The target is a death domain-containing protein from Amphimedon queenslandica.

Target sequence: MASFGAISILYGRTLNIGDLDEVIALLERHNYSKASYNRLGLRLKISQNTLEKIKKDYREVDPCFTECLASWLRKADGVKKPTIGTLIAALRGIGENAVADGIDRERQ

Starting nanobody, numbered sequentially along the chain: QVQLQESGGGLVQPGGSLRLSCAASGRTSSILLLGWFRQAPGKGREFVASILWFKNTTDYTDSVKGRFTISRDNAKNTMYLQMNNLKPEDTATYYCARSYATGLISSPEEYYHWGQGTQVTVSS

In silico complex, binder last:
């Protein structure tokens, strides 16, 4: 299967659950710390109630992070437009500026 | 992305046992739900069992309950299907598959990554 650059596949459109692997890969190659997933989720407009349920259901950081992104991509809690732009803004909102800058540079 | 590879199929007599393995590679930290399906000649893919990867929650199709056990080994990134008391109607190609769902799902249309299959033949 031919491989595309992850960011080019993701730009210019509303993301969906099929993009989960590529969004995770994007965050990982820019060294996003998964421990801040709760704060990221809140900035992505996932409710505190949903994030508490995720923590209860999965407990460990990695599956919690994965489920948080999955919820966002499924538009949980009334999320309207999961896009790379809203991800970058959320990352800056929680102080992950180096991660946001790295992702933003791939876009350019 | 996730890649799946089945192994452990073979020829067995009725009443026998086999253990299938599904080795996951690639972005395995994104796996939330894995399942086993089977396909007999001339039929569609049939749900067999599923497991939520990070929880101890499983589901089985009625015809295998009490005979098959799905399990996982997180250290090896491997799912298993222990098949006991095998019957001729269990003869099929067995596939493992990955879904993005966070609840147990039996519909093959909700699974997005598939292994290549392993043949199980139950005959005297």
């Amino acid at each position: 299967m031919a491989s595309f650059g992850a960011i080019s596949i993701l730009y210019g459109r509303t993301l969906n659950i099929g993009d989960l692997d590529e969004v995770i890969a994007l965050l990982e190659r820019h060294n996003y710390s998964k421990a801040s997933y709760n704060r990221l989720g809140l900035r992505l407009k996932i409710s505190q109630n949903t994030l508490e349920k995720i923590k209860k259901d999965y407990r460990e950081v990695d599956p919690c992070f994965t489920e948080c992104l999955a919820s966002w991509l499924r538009k949980a809690d009334g999320v309207k437009k999961p896009t790379i732009g809203t991800l970058i803004a959320a990352l800056r909102g929680i102080g992950e500026n180096a991660v946001a800058d790295g992702i933003d540079r791939e876009r350019q | 992305q996730v890649q799946l590879q089945e192994s452990g199929g073979g020829l067995v007599q009725p009443g026998g046992s086999l253990r299938l393995s599904c080795a996951a590679s690639g972005r395995t930290s994104s796996i939330l739900l894995l399942g086993w399906f089977r396909q007999a000649p001339g039929k569609g893919r049939e749900f067999v069992a599923s497991i939520l990867w990070f929880k101890n929650t499983t589901d089985y199709t009625d015809s295998v309950k009490g005979r098959f056990t799905i399990s996982r080994d997180n250290a090896k990134n491997t799912m298993y299907l222990q098949m006991n008391n095998l019957k001729p109607e269990d003869t099929a190609t067995y596939y493992c598959a990955r879904s993005y769902a966070t609840g147990l799902i039996s519909s093959p249309e909700e699974y997005y990554h598939w292994g290549q299959g392993t043949q199980v033949t139950v005959s005297s």

All structures and binding outcomes described here are computed predictions, not measurements.

## Mutant 1: F54H

Phe54, in the binder's CDR2 loop, rests against target Tyr58 and Pro63. Introduced into the starting design, F54H produces a loss in predicted binding. The mutant cannot be placed reliably on the target. The smaller, more polar histidine ring probably covers this nonpolar patch less well.

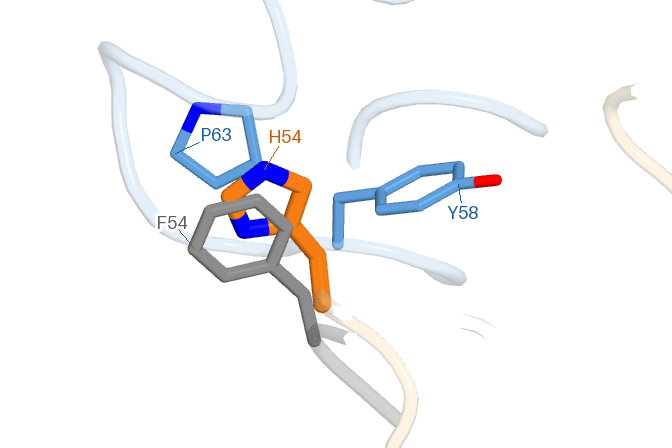
F54H beside Tyr58 and Pro63, with the old side chain in gray, the new one in orange and target residues in blue. The close-ups each come from a single predicted structure, whose polar contacts are dashed; some don't hold up in repeat predictions, and the text doesn't count them.

## Mutant 2: L32A

L32A shortens a CDR1 leucine that lies against target Thr66 and Glu67. The prediction for this substitution is a loss of binding. No dependable complex emerges, perhaps because alanine is too short to reach that helix.

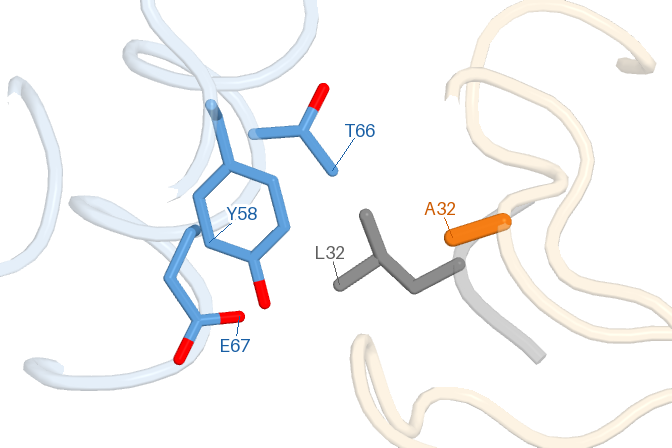
L32A with target Tyr58, Thr66 and Glu67.

## Mutant 3: F54R+T102V

Binder Phe54 contacts target Tyr58 and Pro63, while Thr102 in CDR3 meets target Glu67. F54R+T102V gives a worse predicted binder. Its position on the target is uncertain. A charged side chain may suit the ring's site poorly, but the two effects cannot be separated.

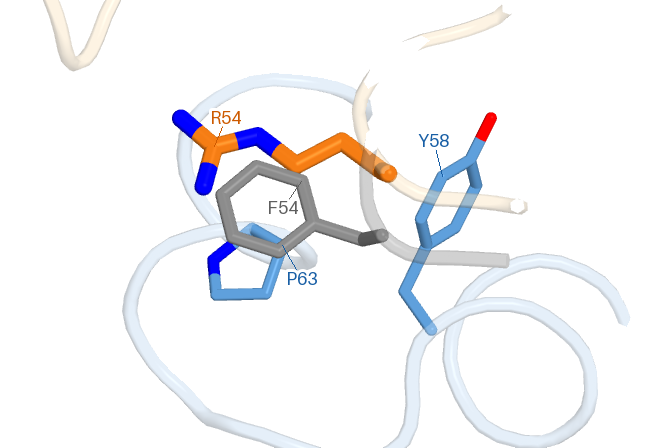
F54R with target Tyr58 and Pro63.

## Mutant 4: R98S

Arg98 in CDR3 forms a salt bridge with target Asp21. The R98S mutant is expected to bind less well than the starting design. It has no well-defined binding mode, plausibly because serine offers neither the charge nor the reach to pair with the aspartate.

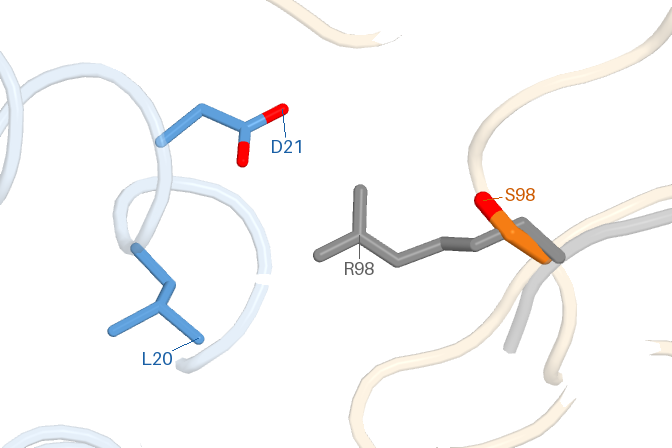
R98S with target Leu20 and Asp21.

## Mutant 5: S30R+Y100L

Binder Ser30 and Tyr100 both hydrogen-bond to target Asp21. Tyr100 also covers target Ile17, Gly18 and Leu20 and makes a backbone hydrogen bond to Arg74. Placed in the starting design, S30R+Y100L weakens computed binding. The new contacts cannot be assigned with confidence. Crowding at position 30 or removal of the tyrosine's ring and hydroxyl could be responsible.

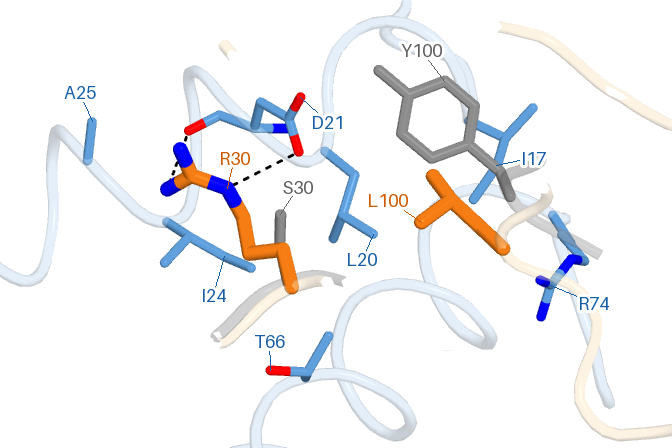
S30R+Y100L with target residues including Ile17, Asp21, Ile24 and Arg74.

## Mutant 6: S29Y+T102S

Ser29 in CDR1 makes a backbone hydrogen bond to target Thr66, and binder Thr102 leans on target Glu67. The prediction for S29Y+T102S is a large gain in binding, and both substitutions are carried forward.

Tyr29 settles among target Ile24, Glu28, Lys34, Asp62 and Phe65 and hydrogen-bonds to Glu28. Ser102 only grazes target Glu67 and Arg74, and binder Ser30 loses its bond to Asp21. Tyrosine seems well matched to a site mixing nonpolar and charged groups, although this pair alone cannot apportion the gain.

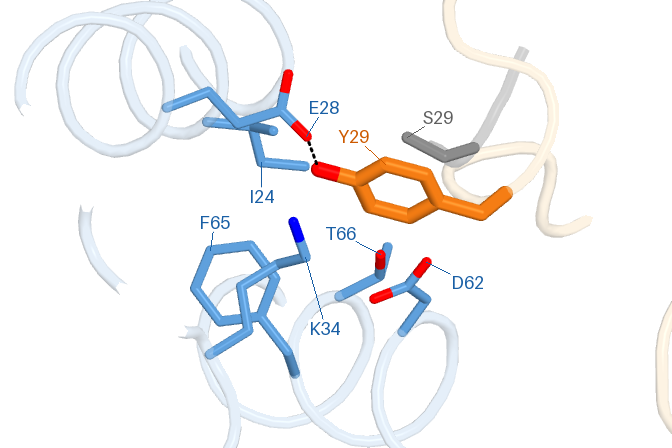
S29Y with target Ile24, Glu28, Lys34, Asp62, Phe65 and Thr66.

## Mutant 7: S30D+Y100T

Binder Ser30 now brushes target Asp21, Ile24 and Thr66, while Tyr100 retains its contacts around target Ile17, Asp21 and Arg74. S30D+Y100T makes a far worse predicted binder. No reliable arrangement is found. The pair may be doubly costly, bringing a negative charge toward Asp21 while removing the tyrosine bonded to it.

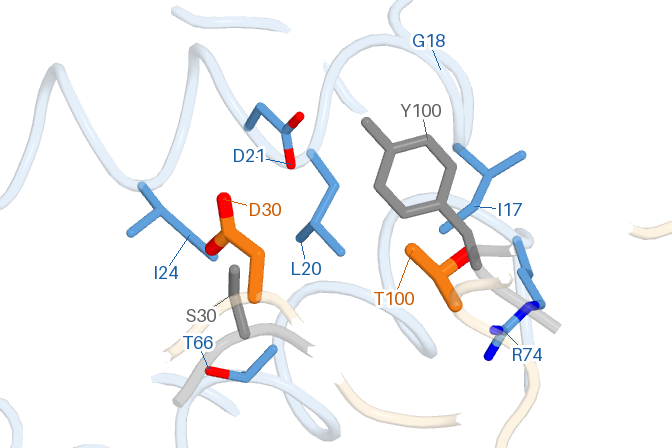
S30D+Y100T with target residues including Ile17, Asp21, Thr66 and Arg74.

## Mutant 8: L32F+R98K

Binder Leu32 touches target Thr66, and Arg98 pairs with target Asp21. The L32F+R98K mutant is predicted to bind far more weakly than the best design so far. Its placement is unresolved. Phenylalanine may be too bulky, or lysine may keep the charge without reproducing arginine's hydrogen-bonding geometry.

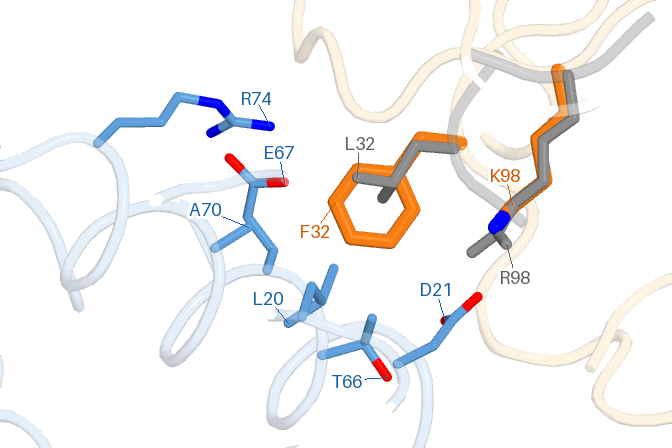
L32F+R98K with target residues including Asp21, Thr66, Glu67 and Ala70.

## Mutant 9: G103E

Gly103 in CDR3 has no persistent contact with the target. Added to the best design so far, G103E improves predicted binding and is kept. Glu103 finds no steady partner either, but binder Ser102 gains a hydrogen bond to target Glu67. Replacing a flexible glycine may help the loop position its neighbor.

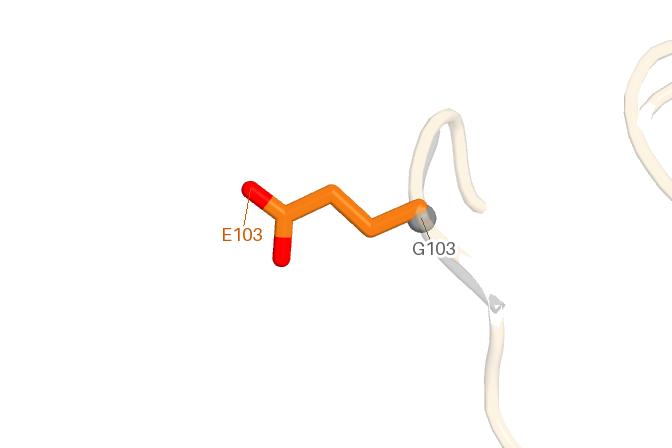
G103E, with no target residue near enough to be drawn.

## Mutant 10: L33T

Leu33 in CDR1 likewise makes no lasting target contact. The computed result for L33T is a loss of binding. Thr33 remains unengaged, and binder Tyr29 gains a backbone hydrogen bond to target Thr66, so the contacts do not explain the decline.

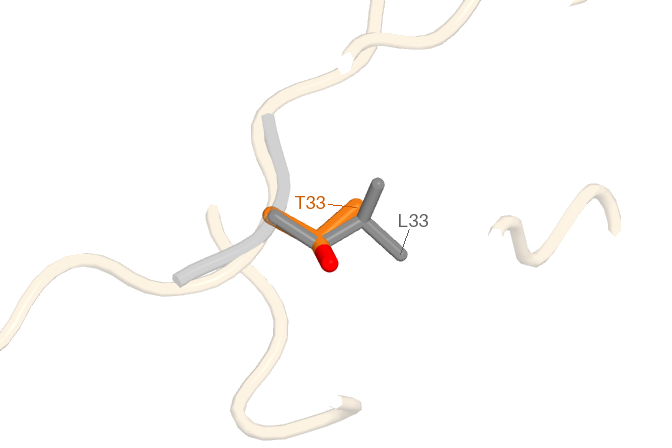
L33T, with no target residue close enough to show.

## Mutant 11: Y100S

Binder Tyr100 lies across target Ile17, Gly18, Leu20 and Asp21, bonding to Asp21 and Arg74. Y100S yields a worse predicted binder. Serine keeps only the Ile17 contact and the backbone bond to Arg74. Elsewhere, binder Tyr112 leaves target Gly18, and Tyr29 gains a backbone bond to target Thr66. The ring's broad coverage and its hydroxyl's reach to Asp21 both appear useful.

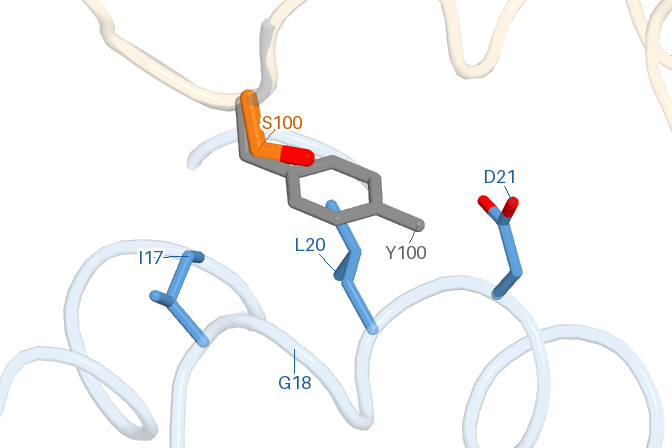
Y100S with target Ile17, Gly18, Leu20 and Asp21.

## Mutant 12: S30D+S102G

Binder Ser30 skims target Asp21, Ile24 and Thr66, and Ser102 hydrogen-bonds to target Glu67. The S30D+S102G mutant is modelled as a far worse binder than the best design so far.

Asp30 sits near the like charge of Asp21, and Gly102 retains only a glancing contact with target Arg74. Binder Arg27 loses packing against target Ile24 and Glu28, as does Tyr29 against Lys34. Repulsion probably disturbs CDR1, though the missing serine hydroxyl may also contribute.

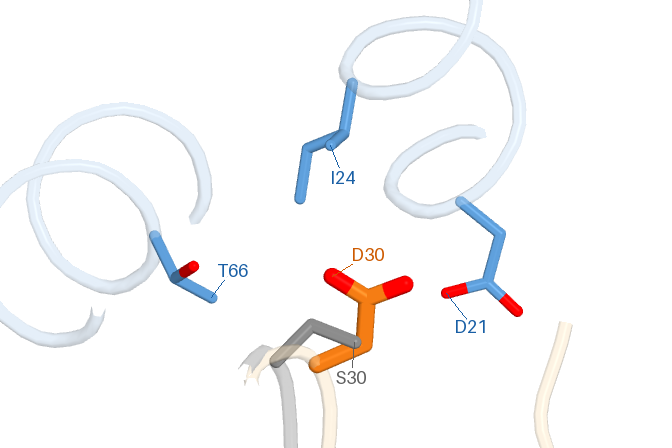
S30D with target Asp21, Ile24 and Thr66.

## Mutant 13: S30Y

Here binder Ser30, lightly touching target Asp21, Ile24 and Thr66, changes alone. Introduced into the best design so far, S30Y produces a large loss in predicted binding.

Tyr30 contacts target Ile24 and Glu28 and hydrogen-bonds to the latter, but binder Arg27 loses Ile24 and Tyr29 loses target Phe65. An unfavorable approach of binder Lys55 to target Lys53 also disappears. The new ring seems to compete for surface that its neighbors already use.

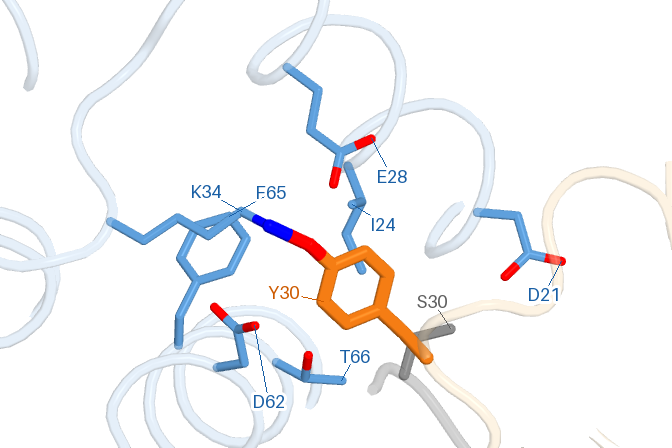
S30Y with target residues including Asp21, Ile24, Glu28 and Phe65.

## Mutant 14: Y112P

Tyr112 in CDR3 rests on target Gly18. The prediction for Y112P is a gain in binding, and the substitution is retained. Proline makes no consistent target contact, so the contacts offer no explanation. Its constrained backbone might favor a useful loop shape.

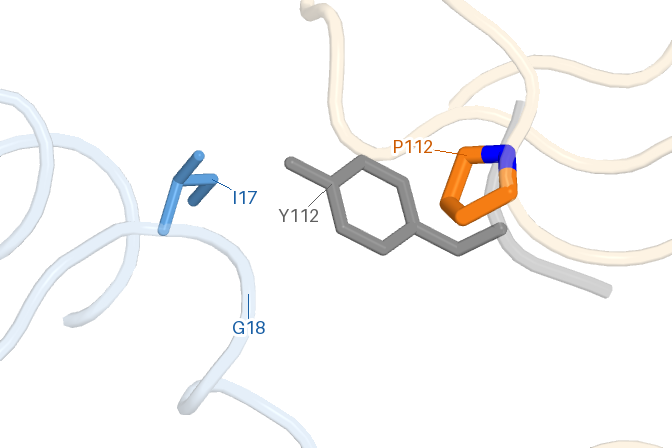
Y112P with target Ile17 and Gly18.

## Mutant 15: S30L

S30L replaces the binder serine lying at the edge of target Asp21, Ile24 and Thr66. The result is a worse predicted binder. Leu30 presses against Asp21 and Ile24, and binder Tyr29 gains a backbone bond to Thr66. Again, however, binder Arg27 and Tyr29 lose target Ile24 and Phe65, respectively, suggesting that bulk here displaces more valuable contacts.

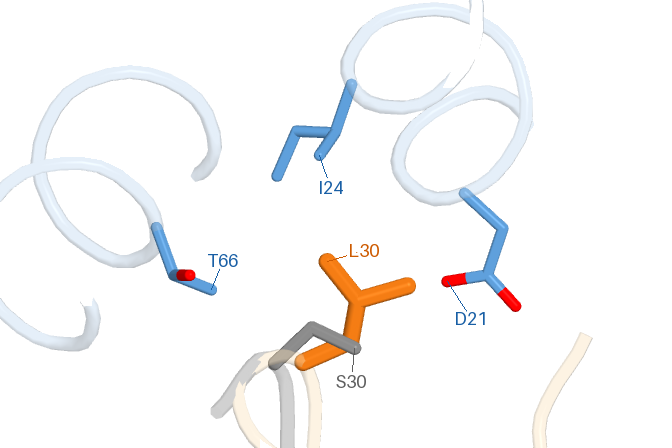
S30L with target Asp21, Ile24 and Thr66.

## Mutant 16: F54Y

F54Y adds a hydroxyl to the binder ring facing target Tyr58 and Pro63. This mutant is expected to bind better than the best design so far and replaces it. Tyr54 keeps the same partners, which fits a preference for a six-membered aromatic ring over histidine or arginine. No new contact accounts for the hydroxyl's benefit.

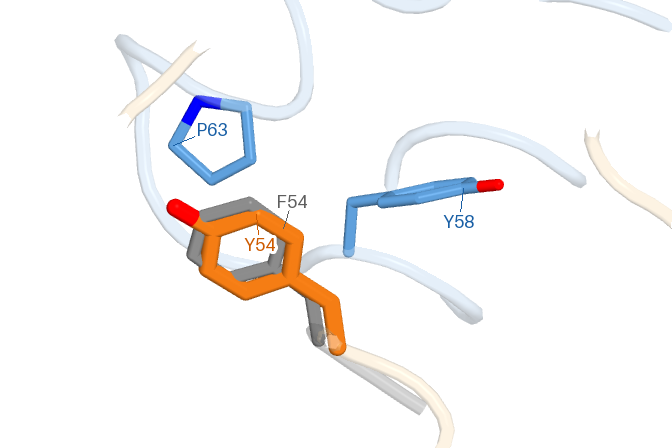
F54Y with target Tyr58 and Pro63.

## Mutant 17: Y29S

Binder Tyr29 contacts target Ile24, Glu28, Lys34, Asp62 and Phe65, with a hydrogen bond to Glu28. In the best design so far, Y29S causes a large loss in computed binding.

Ser29 recovers its backbone bond to target Thr66. Binder Arg27 now touches target Asp21, and Ser30 contacts target Leu20 and bonds to Asp21, while binder Tyr100 loses its hold on that aspartate. This reversal isolates position 29 and suggests that tyrosine supplies much of the gain from S29Y+T102S.

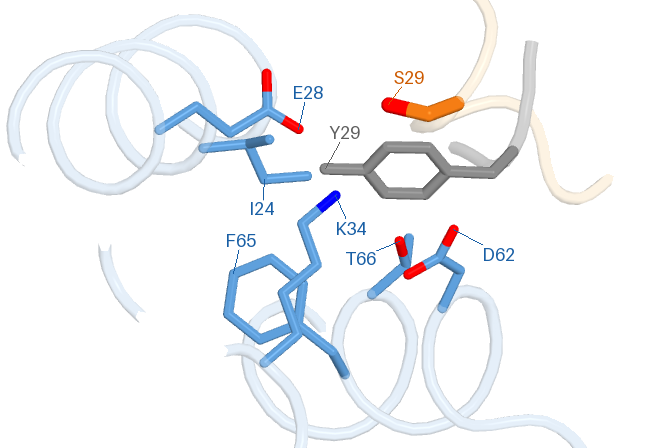
Y29S with target Ile24, Glu28, Lys34, Asp62, Phe65 and Thr66.

## The resulting design

The best design overall is mutant 16, carrying S29Y+F54Y+T102S+G103E+Y112P. It is predicted to bind far better than the starting nanobody, and its interface is modelled with confidence.

Final sequence: QVQLQESGGGLVQPGGSLRLSCAASGRTYSILLLGWFRQAPGKGREFVASILWYKNTTDYTDSVKGRFTISRDNAKNTMYLQMNNLKPEDTATYYCARSYASELISSPEEYPHWGQGTQVTVSS

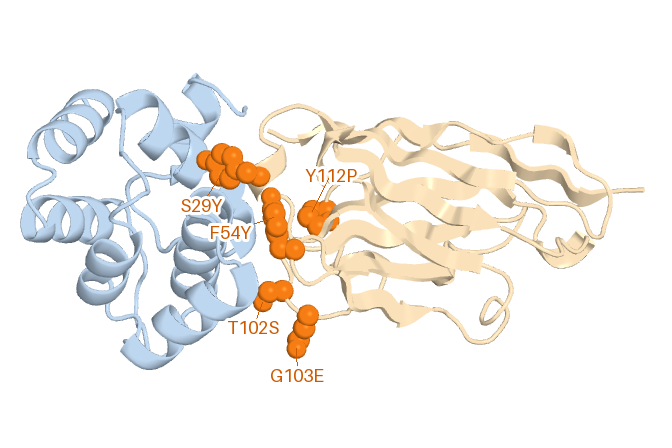
The whole final complex, with the target in pale blue, the binder in pale orange and the side chains that differ from the start as orange spheres.

## What the target favors

The predictions favor tyrosines at three binder sites. Tyr29 fills the surface around target Ile24 and Phe65 and bonds to Glu28. Tyr54 covers target Tyr58 and Pro63, and Tyr100 spans target Ile17 to Asp21.

Polar partners surround these rings. Binder Arg98, Arg27 and Lys55 form salt bridges with target Asp21, Glu28 and Asp57, respectively, although only Arg98 is tested by substitution. Binder Ser102 hydrogen-bonds to target Glu67 and Arg74, and Leu32 supplies a medium-sized nonpolar contact with target Thr66. Away from direct contact, the predictions prefer Leu33, Glu103 and Pro112 in the binder, possibly for their effects on loop shape.

The same predictions argue against shrinking binder residues 29, 32, 98 or 100, and against giving up the six-membered ring at 54. Position 30 is best left small and uncharged, since bulk there appears to displace its neighbors and an acidic side chain faces the negative charge of target Asp21.